Mutational analysis of a minibinder against a Clostridium DJ-1/PfpI domain-containing protein

The target is a DJ-1/PfpI domain-containing protein from Clostridium, possibly a single domain of it.

Target sequence: MCDMNVYVLMYDECALFEIILGCYFLKAKYNIITVGIDAEEIRSFEGIKVKCDTLMQNVSSSKGDVVVIPGGNINLINNKSLLRDFLCKSNLSECLFGAICSGVDILKENSLITSNDIDKYSISNVKLGNRFVLAKPNEYVDFALSLGIITNIYESQNDFDETVNFFKLFKEC

Starting binder sequence: RGAADYSEEELEALVDKGYDLVYEQYGNPSEEAIAYFEEAAEILKESGNEELYNKITILYSFAQQ

Co-folded model of the target and the binder:
């Protein structure tokens, strides 16, 4: 049914809470695919076991796909060259990127963004861009909303406002 | 300046500036940014480009969070 994929990177001690709402929103128009870097199964920071849908070596991303990078203990990522190769190829293919918490550091360490991109708009708010959504961990709701904005999943302003009301403002429609 | 004076590329640029304003002024948009969003939304509504109109109005709503 859906033509485009969201690739959610999974690694030991990644923080699922930071990206789950984004996945919930993006499922409206995307296939959500969990990607283990070099392990088929990981245990999240919250203690949840996840069997990944696929491994990174098996993924070929295309224009319009979304790469979602949760934060976590990024020092536990073993195969950094595979990760770099995947990110660089995805960037050249003009994928969209969402990165939160230390997931932002992953993008910086692999030269997809610079320190200036991180520091230029130094506030607690989500950084919304043409191809990159960058967020602090406590901004996970705005991270999800911003992913929905750059992927154009909302049918109207009313649809967007209802989403904000329910998930950010805790109001019923 | 009315919507008929805008090329498709210029209409897209209205939305691109909306992204920049959100990126820079999220949560506390200036009076100039608010006026910009209102004017851009009117132009895009008149253009008949429903996709770009939806984008600018969503960005306006988000900027005011």
């Amino acid at each position: 049914m859906c033509d485009m994929n969201v690739y959610v990177l999974m690694y030991d001690e990644c923080a699922l809470f930071e990206i789950i709402l984004g996945c919930y929103f993006l499922k409206a128009k995307y296939n959500i695919i969990t990607v283990g870097i070099d392990a088929e199964e990981i245990r999240s920071f919250e203690g949840i076991k996840v069997k990944c849908d696929t491994l990174m070596q098996n993924v070929s991303s295309s224009k319009g796909d979304v790469v979602v990078i949760p934060g976590g203990n990024i020092n536990l990522i073993n195969n950094k060259s595979l990760l770099r190769d995947f990110l660089c190829k995805s960037n050249l293919s003009e994928c969209l990127f969402g990165a939160i918490c230390s997931g932002v550091d992953i993008l910086k360490e692999n030269s997809l963004i610079t320190s200036n991109d991180i520091d230029k708009y130094s506030i607690s708010n989500v950084k919304l861009g043409n191809r990159f959504v960058l967020a602090k961990p406590n901004e996970y709701v705005d991270f999800a909303l911003s992913l929905g904005i750059i992927t154009n999943i909302y049918e109207s302003q009313n649809d967007f406002d209802e989403t904000v009301n329910f998930f950010k403002l805790f109001k019923e429609c | 300046r009315g919507a008929a004076d805008y090329s498709e590329e210029e209409l897209e640029a209205l939305v691109d500036k909306g992204y920049d304003l959100v990126y820079e002024q999220y949560g506390n948009p200036s009076e100039e940014a608010i006026a910009y969003f209102e004017e851009a939304a009117e132009i895009l509504k008149e253009s008949g480009n429903e996709e770009l109109y939806n984008k600018i109005t969503i960005l306006y709503s988000f900027a005011q969070q």

All structures and effects on binding described here come from computation, and none from experiment.

The first mutant carries V22L, Y23R and I58V and is predicted to bind more weakly than the starting binder, which serves as the reference until a mutant improves on it. In the reference, binder V22 and Y23 on helix 1 lie against target L128, and Y23 also contacts target Y121 and K127 and hydrogen-bonds to the D117 backbone. Binder I58 on helix 3 sits among target I149, S156, Q157 and F160. The mutant cannot be placed reliably, so a loss of aromatic and aliphatic packing is only a plausible cause.

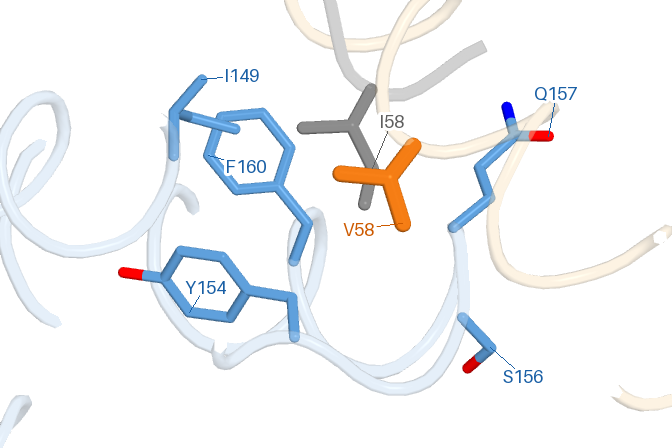
I58V beside target I149, Y154, S156, Q157 and F160, with the old side chain gray, the new one orange and target residues blue. Dashes in these pictures mark polar contacts in a single prediction; the text goes by what most predictions agree on, which may be fewer bonds.

With E24D and K55A, predicted affinity is lower. Binder E24 rests on target Y121, which the shorter aspartate apparently cannot reach, and alanine gives up the marginal contact of K55 with target N152. The neighbouring V22 also leaves target L128, and Y23 loses its bond to the target D117 backbone.

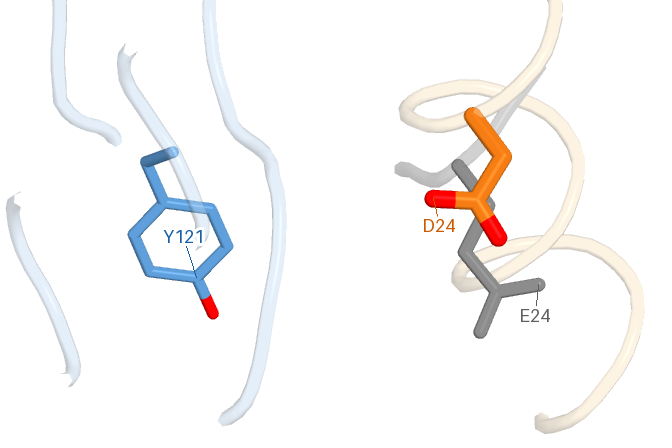
E24D beside target Y121.

Combining Y23Q, S61Q and Q65I is predicted to impair binding severely. In the reference, S61 lies against target F160 and hydrogen-bonds to D161, while the binder's terminal Q65 grazes target V164 and K168. No dependable binding mode emerges, but removing the Y23 ring and enlarging position 61 could both contribute.

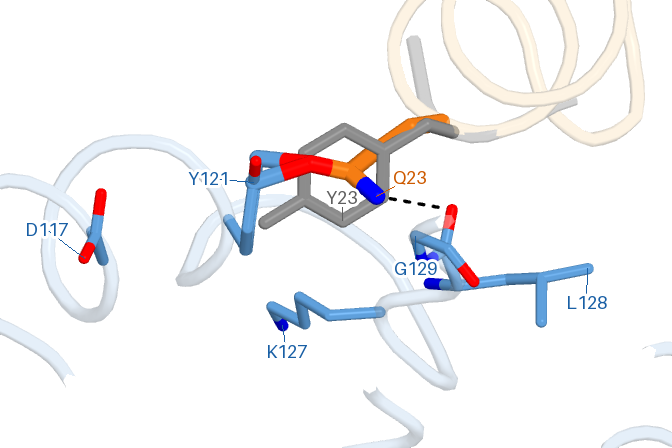
Y23Q among target D117, Y121, K127, L128 and G129.

The S61A and Q65N mutant has a much lower predicted affinity. Alanine lacks the hydroxyl that bonds to target D161, and asparagine shortens the terminal side chain. The mutant's placement is uncertain, leaving it unclear why such modest changes cost so much.

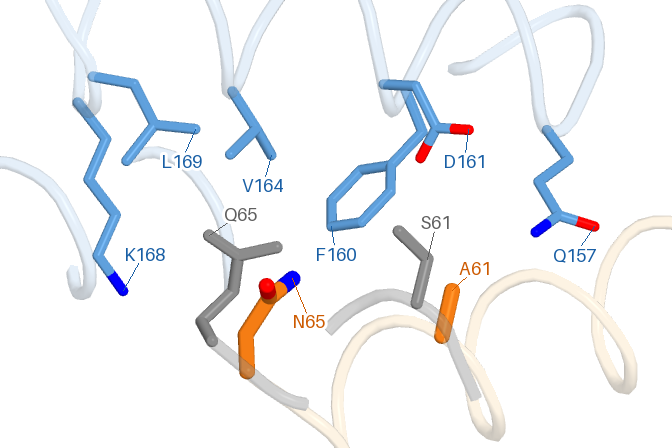
S61A and Q65N near target F160, D161, V164 and K168.

Under Y23M and E24R, the modelled interface deteriorates sharply. Both original residues contact target Y121. A flexible chain replaces the ring and a positive charge arrives near target K120 and K127, either of which may be unfavorable, although the new contacts cannot be assigned.

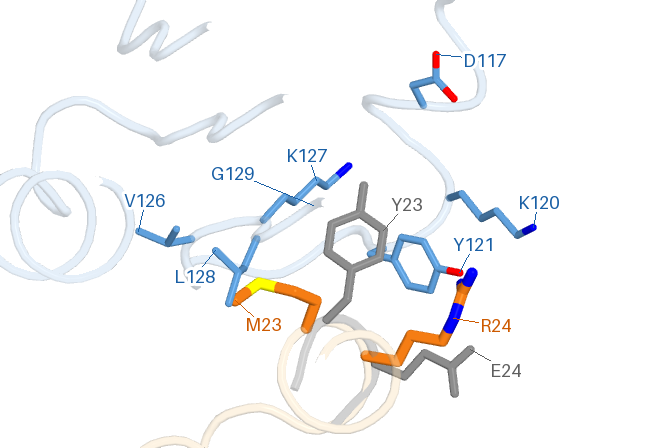
Y23M and E24R, overlaid on the reference pose, near target D117, K120, Y121 and K127.

The mutant with Y26W, E51I and S61M is predicted to bind far more weakly. Y26, in a binder loop, touches target N125 and hydrogen-bonds to D142 and K168, whereas binder E51 only brushes target N152. The bonding hydroxyls of both Y26 and S61 are removed, but without a trustworthy model their roles remain conjectural.

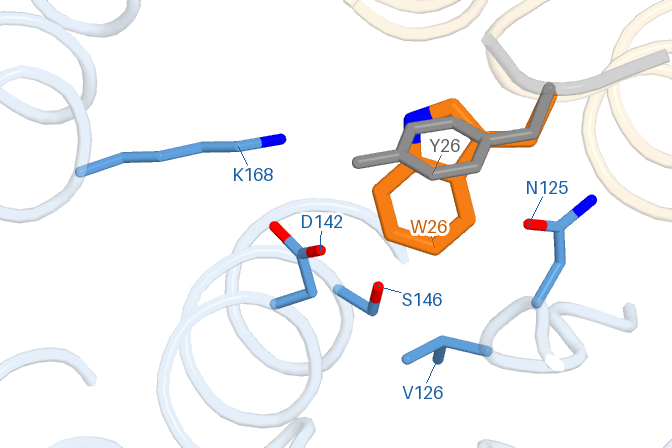
Y26W near target N125, D142 and K168.

Predicted affinity is far lower with N54E and F62V. On helix 3, N54 hydrogen-bonds to the target E155 backbone, and F62 nestles among target L128, D142, L145, I149 and F160. This mutant finds no reliable position. Valine is probably too small for that largely hydrophobic patch, and glutamate cannot donate a hydrogen bond as asparagine can.

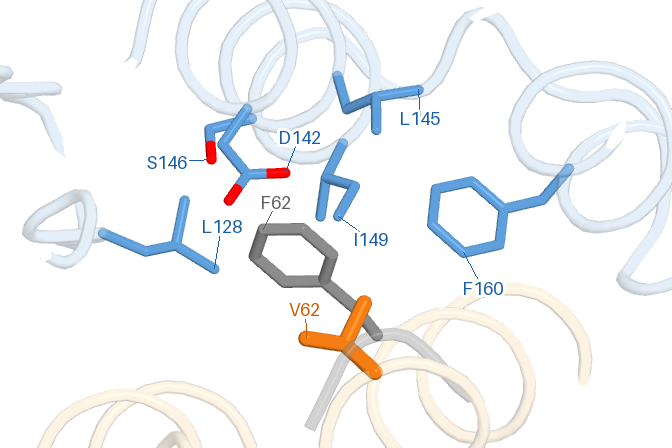
F62V, overlaid on the reference pose, among target L128, D142, L145, I149 and F160.

With Y19F, Y26Q and A63L, the modelled interface improves. Y19 on helix 1 contacts target L128 and I149, whereas F19 lies along target L128, G129 and N130, a fit that losing the hydroxyl may permit. Q26 still touches target N125 but forgoes the bonds to D142 and K168, and binder L63 makes no lasting contact. Elsewhere, binder K55 gains a hydrogen bond to target N152, and N54 switches its backbone partner from target E155 to Y154. Binder Y23 gains target N125 while losing its D117 backbone bond, and V22 leaves target L128. No single mutation can be credited, and all three enter the new reference.

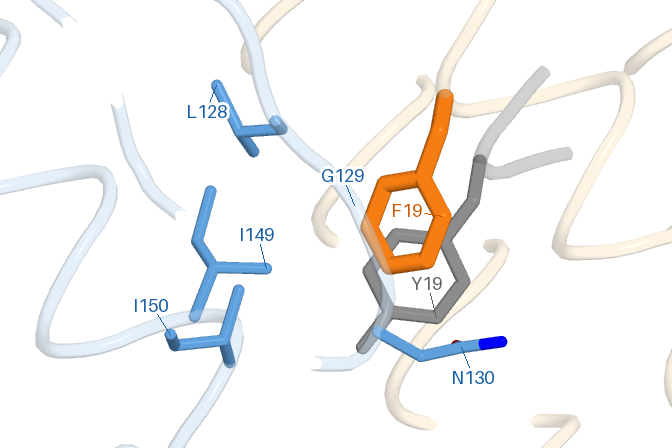
Y19F beside target L128, G129, N130, I149 and I150.

Adding V22E, I58V and L59F is predicted to impair binding greatly. I58 contacts target I149, Y154, S156 and F160, but V58 reaches only Q157 and F160. F59 adds target L128 to the I149 contact of L59, while E22 merely grazes target K127. Binder E51 and K55 both lose their hydrogen bonds to target N152, suggesting that helix 3 is seated less well.

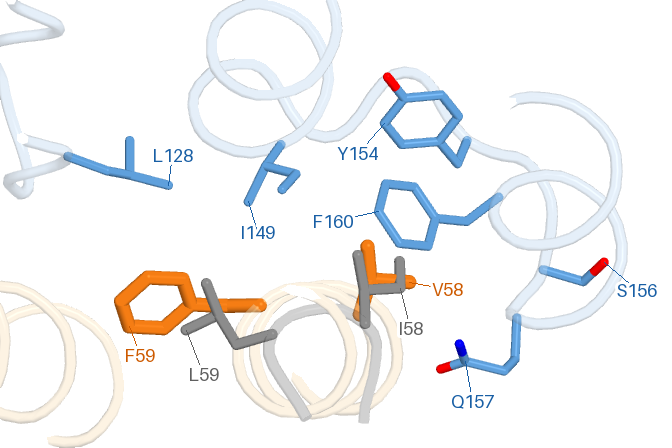
I58V and L59F among target L128, I149, Y154, Q157 and F160.

The pair E51Y and S61T gives a much lower predicted affinity. Y51 touches target N152 without the hydrogen bond that E51 makes, and T61 stays against target F160 but bonds to Q157 in place of D161. Binder K55 loses its bond to target N152, and I58 and L59 lose target S156 and I149, respectively. The added bulk may disturb this whole face of the helix.

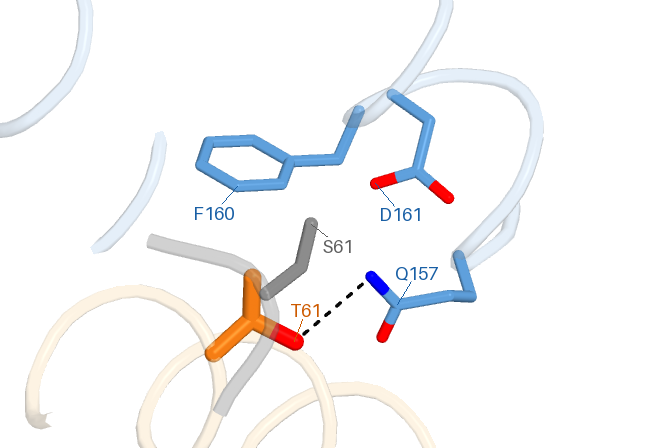
S61T beside target Q157, F160 and D161.

The V22S and A33T mutant is predicted to bind more tightly. Where V22 only skims target N125, the serine hydrogen-bonds to the target L128 backbone. Binder D20 and the D16 backbone gain hydrogen bonds to target N130, and F19 reaches target I149, although Y23 and Q26 leave target N125 and K55 loses its bond to target N152. Position 33 on helix 2 has no persistent target contact with either residue, so S22 is the likelier cause, perhaps by letting helix 1 settle closer. Both mutations are carried into the new reference.

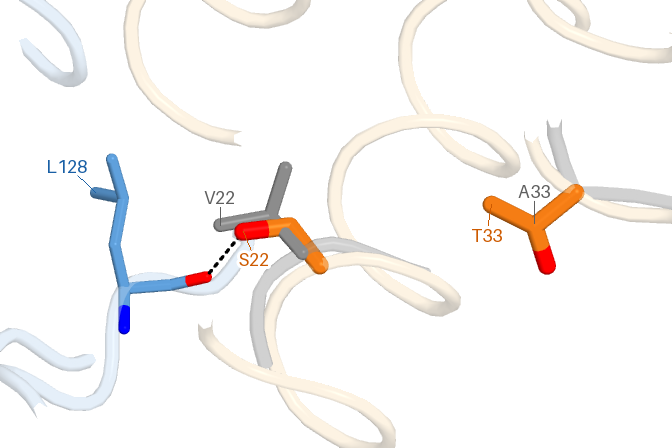
V22S and A33T with target L128, the previous binder overlaid on the new pose.

With Y23H, E51N and I58S, the modelled interface deteriorates markedly. In this reference, Y23 contacts target D117, K127, L128, G129, F132 and L134, bonding to D117 through its side chain and to K127 and L128 through its backbone. H23 retains only a glancing contact with target L128. N51 touches target N152 without a hydrogen bond, and S58 loses target Y154 and Q157. The bonds from binder D16, D20 and S22 also vanish, consistent with smaller side chains loosening both helices.

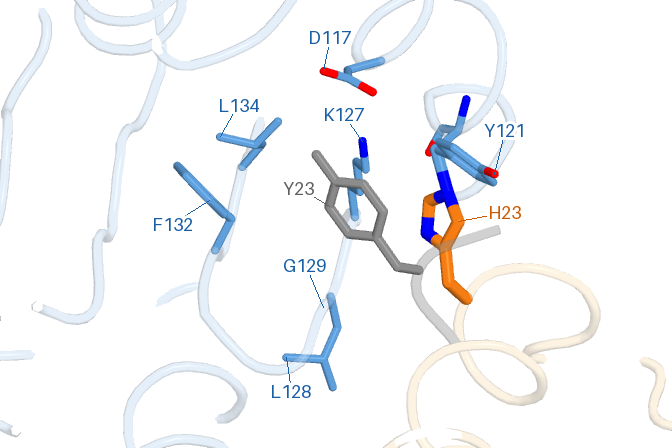
Y23H among target D117, K127, L128, F132 and L134.

Together, F19R and N54Q are predicted to impair binding strongly. F19 spans target L128, G129, N130, I149 and I150, and N54 bonds to the backbones of target Y154 and Q157. The mutant's orientation is unresolved, but a charge probably suits the phenylalanine site poorly, and the longer amide may overshoot its partners.

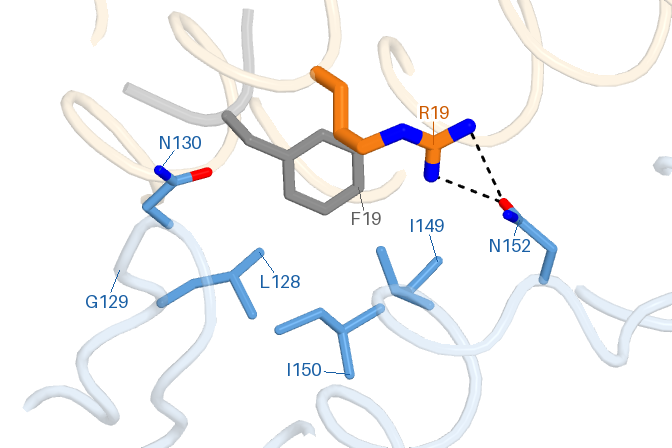
F19R near target L128, N130, I149 and I150.

For F19Y with I58L, predicted affinity is far lower. The binder shifts, and Y19 contacts target V126 instead of the site F19 occupies. L58 keeps target I149, Y154 and F160 but loses Q157. Binder K55 and S61 gain contacts, yet the hydrogen bonds from D16, D20 and S22 break. Either the restored hydroxyl or the altered branching could drive the displacement.

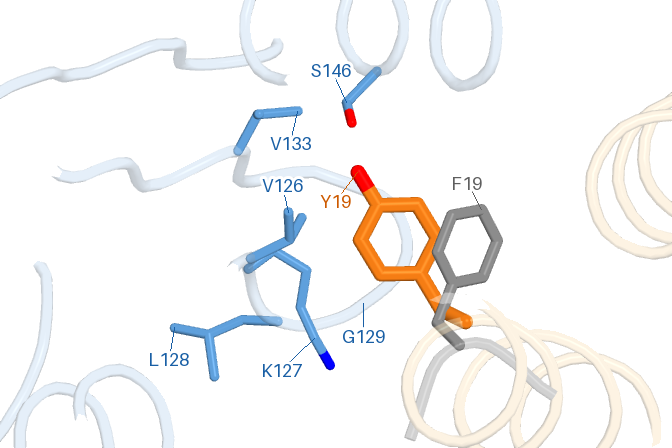
F19Y near target V126, K127, L128 and G129, the previous binder overlaid on the new pose.

The K55L and F62W mutant is predicted to bind more weakly. L55 keeps the contact with target N152 and adds I149. W62 retains target D142, I149 and F160 but loses L128 and L145, and binder D16, D20 and S22 again lose their hydrogen bonds. The larger ring may fit this patch less well and unsettle helix 1.

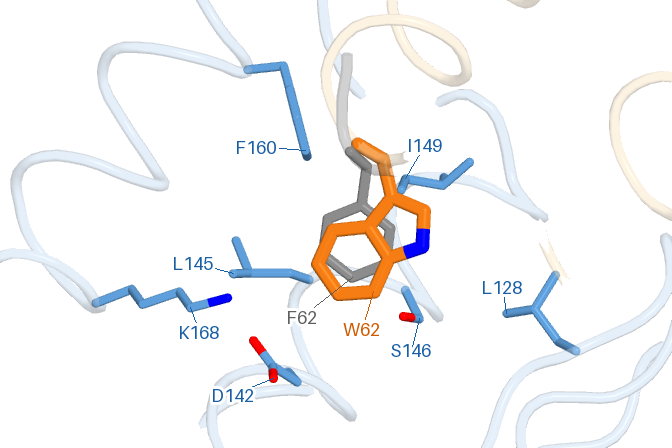
F62W among target L128, D142, L145, I149 and F160.

On introducing S22W and Q65M, the modelled interface deteriorates severely. W22 lies against target V126 and L128 in place of the serine's bond to the backbone, and M65 touches target V164 in place of a bond to K168. Binder D16 and D20 release target N130, and Y23 bonds to the backbone of target D117 instead of its side chain. The new hydrophobic contacts appear not to repay the lost polar ones.

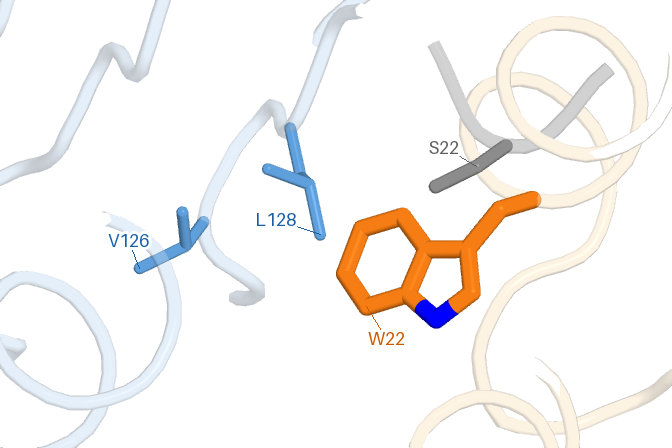
S22W beside target V126 and L128.

The best design carries Y19F, V22S, Y26Q, A33T and A63L. Its interface is modelled with confidence, and its predicted affinity is far higher than that of the starting binder.

Final binder sequence: RGAADYSEEELEALVDKGFDLSYEQQGNPSEETIAYFEEAAEILKESGNEELYNKITILYSFLQQ

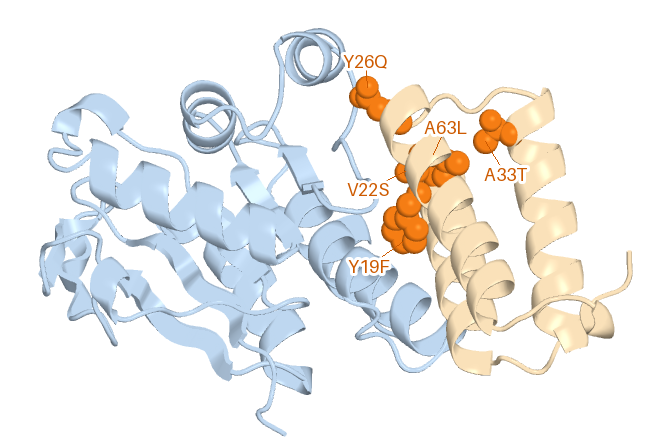
The final complex, with the target pale blue, the binder pale orange and side chains that differ from the start as orange spheres.

The predictions favor a binder that covers target L128, I149 and F160 with two helices and borders that patch with hydrogen bonds, although individual preferences are inferred because every mutant combines changes. Helix 1 does best with phenylalanine at 19, a small hydroxyl side chain at 22 for the target L128 backbone, and tyrosine at 23 reaching target D117, F132 and L134. In support, binder D20 and the D16 backbone engage target N130, E24 forms a salt bridge with target K120, and Q26 in the adjoining loop bonds to target S124.

On helix 3, the predictions favor hydrophobic I58, L59 and F62, flanked by polar residues: E51 for target N152, N54 for the target Y154 and Q157 backbones, S61 for target Q157 and the terminal Q65 for target K168. They disfavor combinations that put a charge at 19, bulk or charge at 22, or a replacement for tyrosine at 23, as well as those that change the size or shape of binder residues 58, 61 and 62, even conservatively.